# Nanobody mutations against a cyanobacterial TIGR03792 family protein

A tryptophan on one of the target's helices marks this site, forming a hydrophobic patch with side chains from neighboring strands. The target is a TIGR03792 family protein from Cyanobacteriota.

Target sequence: MVIEWLTFEMAPEHRERFIQADTEIWTAALSQYSGFVSKEIWIDPARENQVTAVIRWSTREAWKSIPGDALEPVAQRFNQALEFDYEMVESREFQVRRFPTTT

Starting nanobody: QVQLVESGGGLVQAGGSLRLSCAASGFIAFTFVSGWYRQAPGKQRELVAAITINGDTEYGDSVKGRFTISRGNAKNTVYLQMNSLSVEDTAVYYCARTVWYFDDYSNPGSWNYWGQGTQVTVSS

A model of the two together, with the target as the first chain:
Amino acid sequence: MVIEWLTFEMAPEHRERFIQADTEIWTAALSQYSGFVSKEIWIDPARENQVTAVIRWSTREAWKSIPGDALEPVAQRFNQALEFDYEMVESREFQVRRFPTTT
Amino acid sequence: QVQLVESGGGLVQAGGSLRLSCAASGFIAFTFVSGWYRQAPGKQRELVAAITINGDTEYGDSVKGRFTISRGNAKNTVYLQMNSLSVEDTAVYYCARTVWYFDDYSNPGSWNYWGQGTQVTVSS
């Protein structure tokens, strides 16, 4: 299991709209792939202008094999749905070393 | 739509320097990787340099130690500093960006957006 960890910045007043659009557009699109396991949205309470998306993929291959041509329209739709600027400021990849006991 | 616009190309003597700039319009920064490619007449388009959102860099073998990719203070701008230029560096230089993961910087098909290109000509 691999974790995709993305941090975005925007004006604090836009954060909730960003999260809503992400759920409606990105999560909805990614959840259709068999390699998609789950996605969470994290908020750092000390950083009002940030949103962190944490995506769990079954394997790195399943994640990395998604065609770029399939993702480009999703990104365009997401950007068009927002009426404000945002920026991705960090991207991390983690490999799960130890799974939860309830799996 | 996203537009990428290169600037800073031109004619330079061998041993000289140029700085290329790439500015994006139409999006603010859902960008995983920014890069520069070049294509000389009769050759395939080749990777010159790439920089990730985290600041990790990769360079083509023929430009290592001479070229430097960087991001501007406004993260919508990417630079290529080219030093110690030779006639073999004569090409059209393209900037490129992607909005998803990127493992193979040498594969042009992995990039979502391309600029129109700027000519760099190195005279001897």

Residues are numbered sequentially along each chain, not by an antibody scheme. All structures and binding changes here are computational predictions, not experimental observations.

That tryptophan is the target's Trp26, which the starting binder meets with Phe30 in CDR1. CDR2 lies along the target strand from Met88 to Ser91, while CDR3 covers the largely helical stretch from Arg60 to Glu72. Each mutant is built on the running best, initially the starting nanobody, and every mutation is in the binder.

## 1. Position 103

Tyrosine in place of Asp103 is predicted to impair binding. The aspartate forms salt bridges with target Arg60 and Lys64, which a neutral ring cannot replace. That loss is a plausible cause, though the mutant cannot be placed reliably on the target.

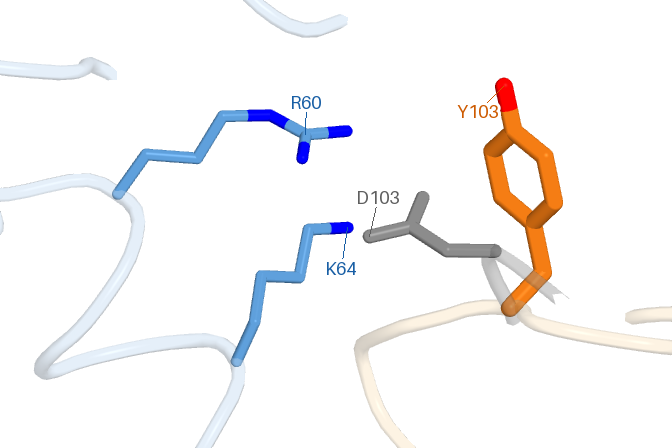
Tyrosine (orange) in place of Asp103 (gray), overlaid on the earlier pose beside target Arg60 and Lys64 (blue). These views use one predicted model apiece and draw its polar contacts as dashes; the description keeps to bonds found in a majority of the models.

## 2. Positions 28 and 100

Histidine in place of Ile28, with alanine in place of Trp100, leaves predicted binding about the same. Position 28 stays peripheral. The tryptophan rests against target Gly68, Leu71 and Glu72, whereas alanine only grazes Gly68 and Leu71. Binder Tyr113 now meets target Glu72, perhaps compensating. Neither mutation is kept.

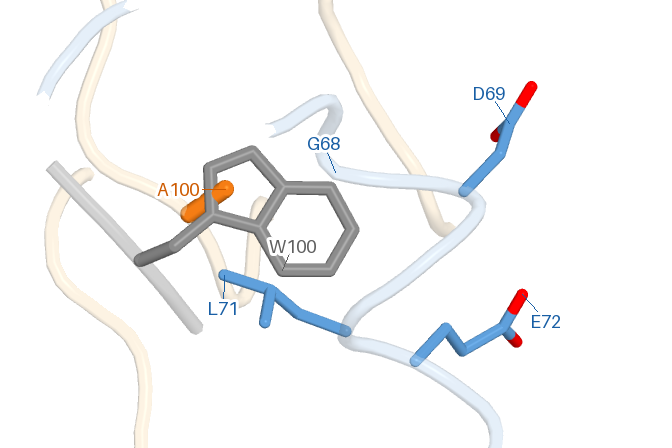
Alanine in place of Trp100, with target Gly68, Leu71 and Glu72.

## 3. Position 28

With asparagine in place of Ile28, predicted binding is essentially unchanged. A glancing contact with target Tyr86 gives way to equally faint ones with Ala75 and Asn79, suggesting that this position contributes little. Isoleucine stays.

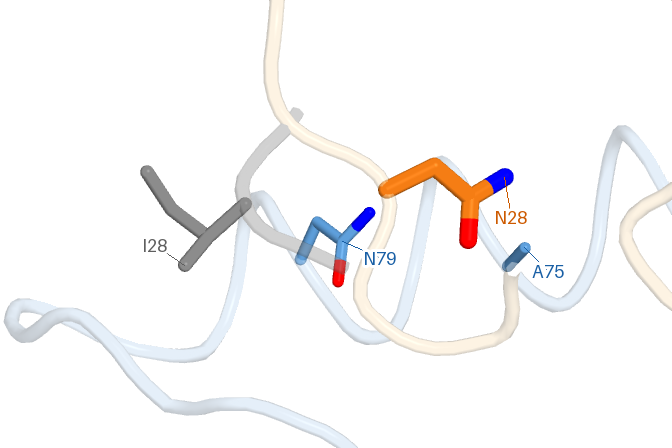
Asparagine in place of Ile28 near target Ala75 and Asn79, with the old binder overlaid on the new pose.

## 4. Position 101

Tryptophan in place of Tyr101 makes no appreciable difference to predicted binding. The larger ring keeps tyrosine's contacts with target Trp63 and Lys64 and also reaches Glu4 and Leu71. Extra aromatic surface apparently buys little here, and the running best stands.

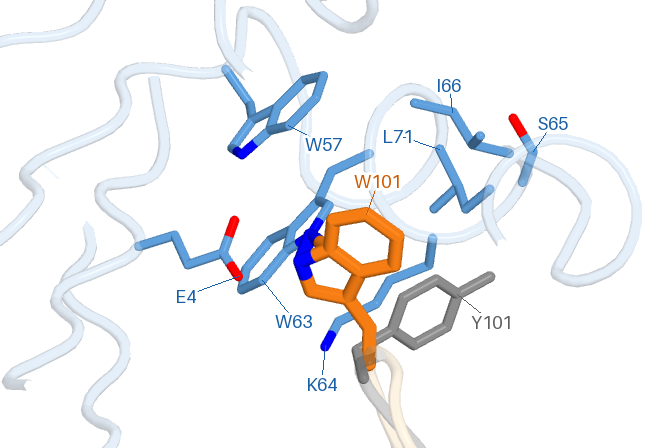
Tryptophan in place of Tyr101, with target Glu4, Trp63, Lys64 and Leu71.

## 5. Position 32

Putting tryptophan in place of Phe32 is predicted to impair binding. Phenylalanine nestles against target Leu6, Met88 and Ser91, and the space may be too tight for a bigger ring. The mutant's placement is uncertain, so crowding remains an inference. Phe32 is retained.

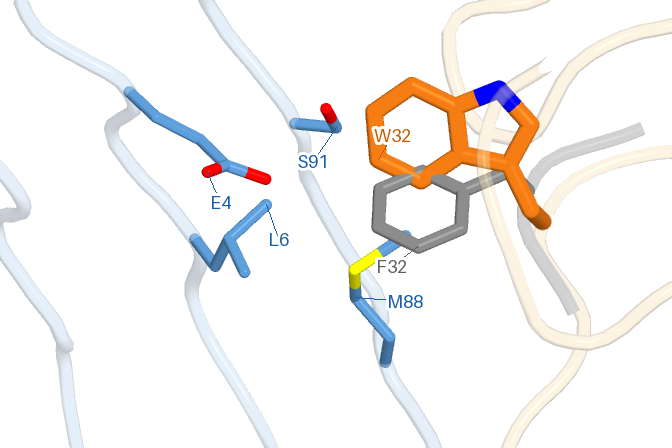
Tryptophan in place of Phe32, with target Glu4, Leu6, Met88 and Ser91.

## 6. Positions 29, 54 and 112

Threonine in place of Ala29, isoleucine in place of Asn54 and glutamine in place of Asn112 are together predicted to impair binding severely. In the running best, Ala29 forms a backbone-to-backbone hydrogen bond with target Met88, Asn54 bonds to the backbone of target Ser91, and Asn112 brushes target Gly68 and Glu72.

Isoleucine's side chain cannot supply asparagine's hydrogen bond, and branched threonine might crowd the strand. Without a dependable pose or separate mutants, the blame cannot be assigned. All three are dropped.

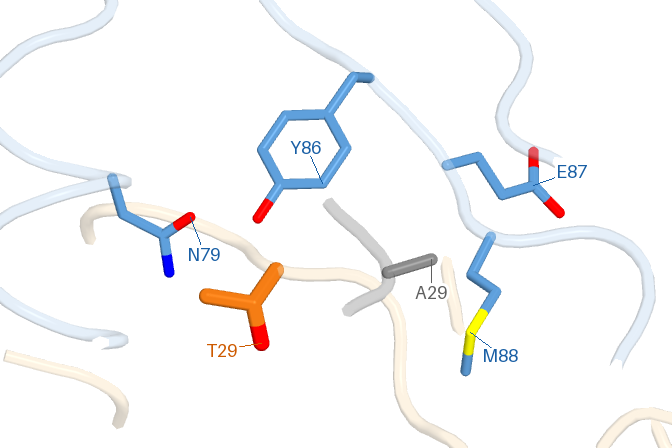
Threonine in place of Ala29, overlaid on the earlier pose beside target Asn79, Tyr86, Glu87 and Met88.

## 7. Positions 100 and 101

Pairing tyrosine in place of Trp100 with methionine in place of Tyr101 has little predicted effect on binding. Tyr100 keeps only the packing against target Gly68. Met101 exchanges the old ring's contacts with target Trp63 and Lys64 for a backbone hydrogen bond to that lysine. Neither original ring seems essential, but the running best is unchanged.

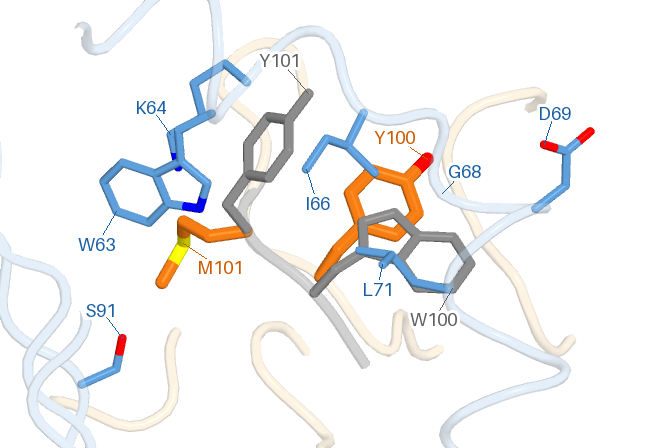
Tyrosine in place of Trp100 and methionine in place of Tyr101, with target Trp63, Lys64 and Gly68.

## 8. Positions 29 and 30

With serine in place of Ala29 and arginine in place of Phe30, predicted binding holds roughly level. Serine trades the backbone bond to target Met88 for hydrogen bonds to Asn79 and Tyr86. Arginine gives up target Phe8 and Tyr86, but lies against Trp26 and Met88 and forms a salt bridge with Glu4. Gains and losses may cancel, and the pair is set aside.

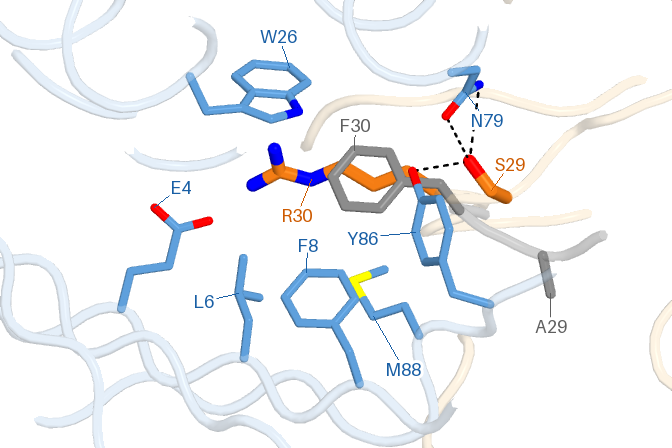
Arginine in place of Phe30 and serine in place of Ala29, with target Glu4, Trp26, Asn79 and Tyr86.

## 9. Position 101

Asparagine in place of Tyr101 is predicted to improve binding. Where tyrosine simply leans on target Trp63 and Lys64, asparagine keeps the Trp63 contact, hydrogen-bonds to Lys64 through both backbone and side chain, and bonds to Ser91. Binder Tyr113 also settles against target Glu72. A compact polar side chain seems to suit this spot better than the bulkier ones. This mutant becomes the running best.

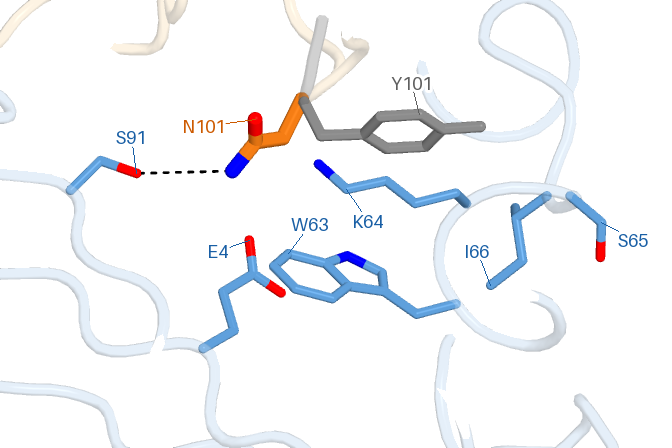
Asparagine in place of Tyr101, with target Trp63, Lys64 and Ser91.

## 10. Positions 29 and 30

Together, glycine in place of Ala29 and tyrosine in place of Phe30 are predicted to improve binding. Glycine loses alanine's packing against target Tyr86 but preserves the backbone bond to Met88. Tyr30 retains the ring contacts with target Phe8, Trp26, Phe78 and Met88, adding packing and a backbone hydrogen bond to Tyr86. Removing the methyl group may let the loop sit closer, although neither mutation is tested alone. Both carry forward.

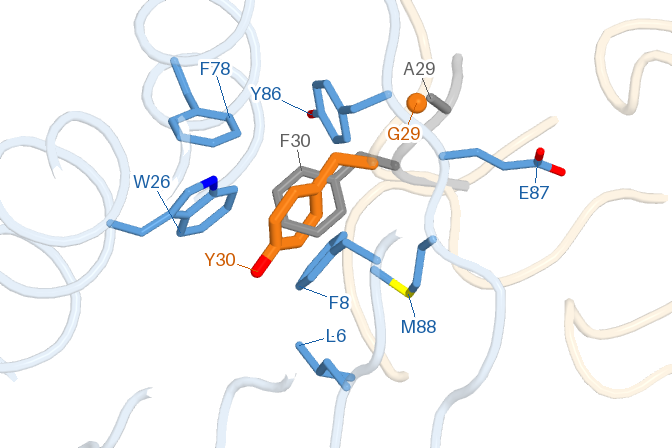
Tyrosine in place of Phe30 and glycine in place of Ala29, with target Phe8, Trp26, Phe78, Tyr86 and Met88.

## 11. Position 53

Valine in place of Ile53 is predicted to improve binding, and joins the running best. Though smaller, it adds target Val89 to the contacts with Met88, Glu90 and Ser91, perhaps by fitting the strand more snugly. The gain comes even though binder Tyr30 loses its backbone bond to target Tyr86 and binder Trp100 loses contact with target Ile66.

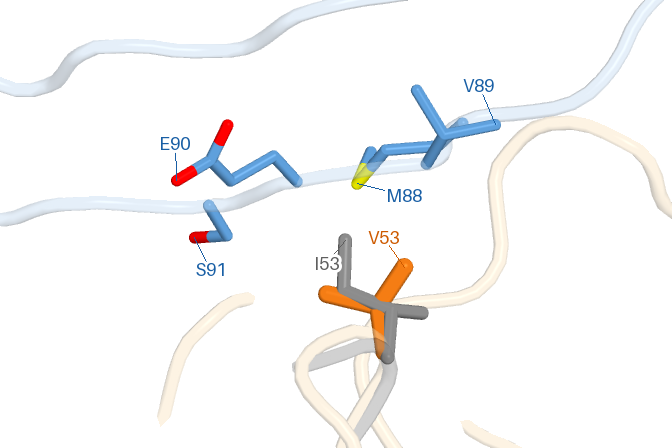
Valine in place of Ile53, along target Met88, Val89, Glu90 and Ser91.

## 12. Positions 31, 100 and 101

This mutant carries isoleucine in place of Thr31, lysine in place of Trp100 and serine in place of Asn101, and is predicted to improve binding. Tryptophan by now rests only on target Gly68; lysine lies along Lys64, Gly68 and Leu71 and hydrogen-bonds to the backbone of Lys64 and Ile66. Ser101 keeps the bonds to target Lys64 but leaves Trp63, while position 31 still only skims target Met88.

Elsewhere, binder Tyr30 regains its bond to target Tyr86, and binder Val99 reaches target Leu71. The binder loses Gly29's bond to target Met88 and Asp103's salt bridge to target Lys64. All three mutations are kept, though this comparison cannot divide the credit.

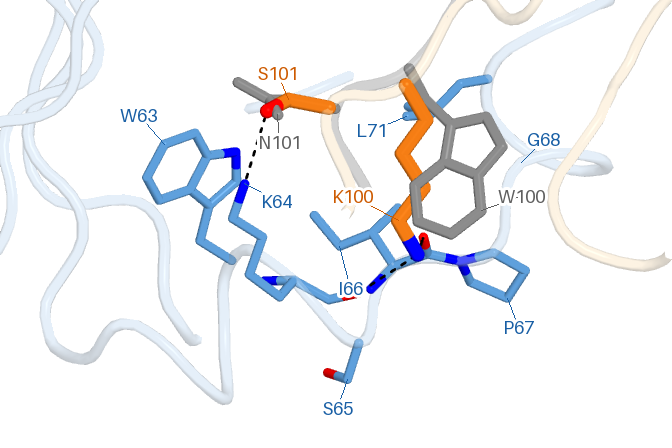
Lysine in place of Trp100 and serine in place of Asn101, with target Lys64, Ile66, Gly68 and Leu71.

## 13. Position 29

Serine in place of Gly29 is predicted to impair binding. Both residues make only light contact with target Asn79 and Tyr86, but binder Phe27 loses its packing against target Asp85 and Tyr86. In this version of the loop, even a small side chain may displace a neighbor. Glycine stays.

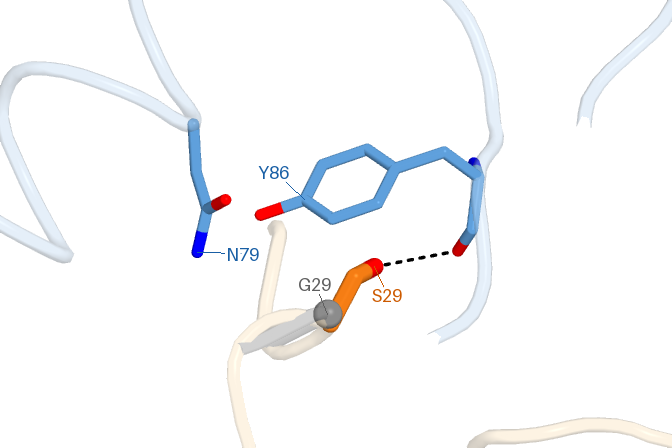
Serine in place of Gly29, with target Asn79 and Tyr86.

## 14. Position 30

Arginine in place of Tyr30 comes out about even in predicted binding. It keeps target Phe8, Trp26 and Met88, loses Leu6, Phe78 and Tyr86, and forms a salt bridge with Asp22. Binder Gly29 recovers its backbone bond, while some CDR3 packing lapses. As in mutant 8, charge pairing may offset lost ring contacts. The running best keeps tyrosine.

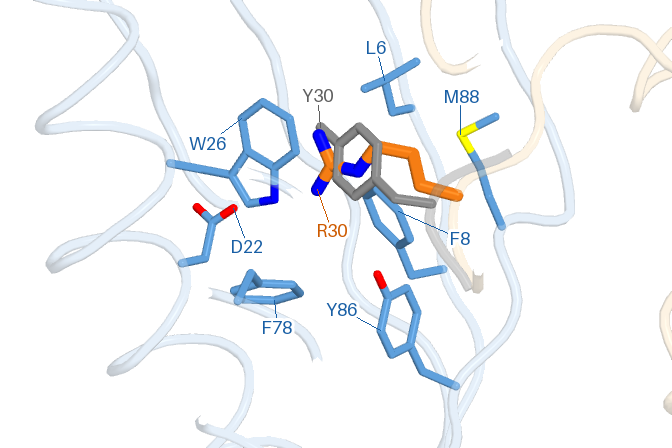
Arginine in place of Tyr30, with target Phe8, Asp22, Trp26 and Met88.

## 15. Position 100

Tryptophan in place of Lys100 restores the starting residue and is predicted to impair binding. The ring meets only target Gly68, forfeiting the bonds to the Lys64 and Ile66 backbone. Binder Val99 also leaves target Leu71, although binder Gly29 regains its bond to target Met88. This single reversal supports keeping lysine, probably because its flexible chain brings an amino group to backbone carbonyls.

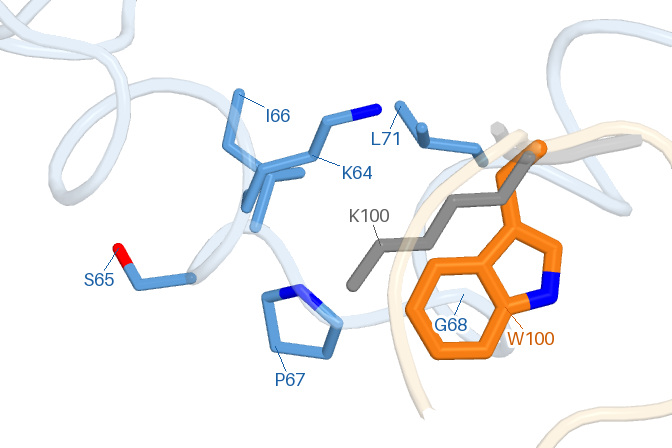
Tryptophan in place of Lys100, with target Lys64, Ile66, Gly68 and Leu71.

## 16. Positions 27, 30 and 103

Combining leucine in place of Phe27, phenylalanine in place of Tyr30 and glycine in place of Asp103 is predicted to impair binding. Leu27 swaps target Tyr86 for Phe84. Phe30 keeps its backbone bond but trades packing against target Phe78 and Tyr86 for Ala75. Gly103 loses the salt bridge to target Arg60.

Binder Val99 and Lys100 also shed contacts, while Gly29 and Phe102 gain some. The missing charge would fit mutant 1, but its effect is not isolated here. None of these mutations is kept.

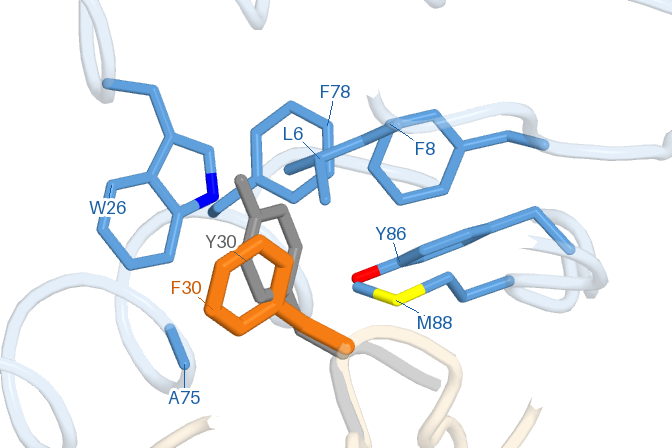
Phenylalanine in place of Tyr30, with target Trp26, Ala75, Phe78 and Tyr86.

## What the target wants

The best design overall is mutant 12, which is predicted to improve binding greatly over the start. It differs by Gly29, Tyr30, Ile31, Val53, Lys100 and Ser101.

Final nanobody: QVQLVESGGGLVQAGGSLRLSCAASGFIGYIFVSGWYRQAPGKQRELVAAITVNGDTEYGDSVKGRFTISRGNAKNTVYLQMNSLSVEDTAVYYCARTVKSFDDYSNPGSWNYWGQGTQVTVSS

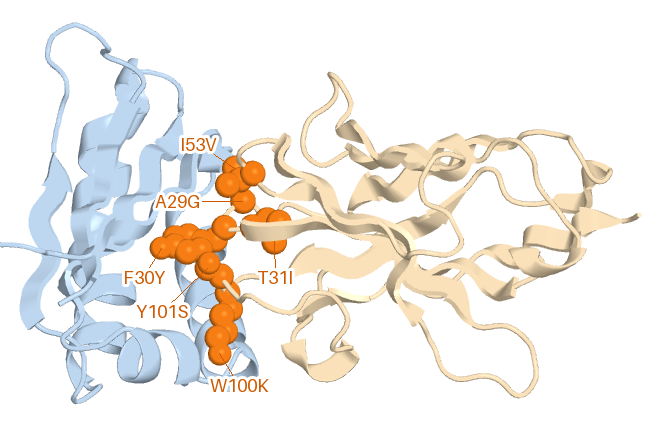
The final complex, with the target pale blue, the binder pale orange and side chains that differ from the start as orange spheres.

In CDR1, the predictions favor tyrosine at 30 against the target's Trp26 patch, paired with glycine at 29. Arginine at 30 is tolerated, apparently by reaching a nearby acid. Binder Phe27 covers target Asn79, Asp85 and Tyr86, and binder Phe32 fits against target Leu6 and Met88. In CDR2, they favor compact, hydrophobic valine at 53, with Asn54 bonding to the target strand's backbone.

In CDR3, polar contacts fare better than aromatic bulk: lysine at 100 for the target backbone, a small hydrogen-bonding residue at 101 for target Lys64, and aspartate at 103 for target Arg60. Binder Val99, Asn112 and Tyr113 gather around target Glu72, while framework Arg71 and Lys75 pair with target Glu87 and Asp85, respectively; none of these supporting residues is tested alone.

The predictions argue against tryptophan at 32 or 100, serine in place of Gly29, and removing the charge at 103. The largest predicted loss comes from Thr29, Ile54 and Gln112 together, so that combination is best avoided.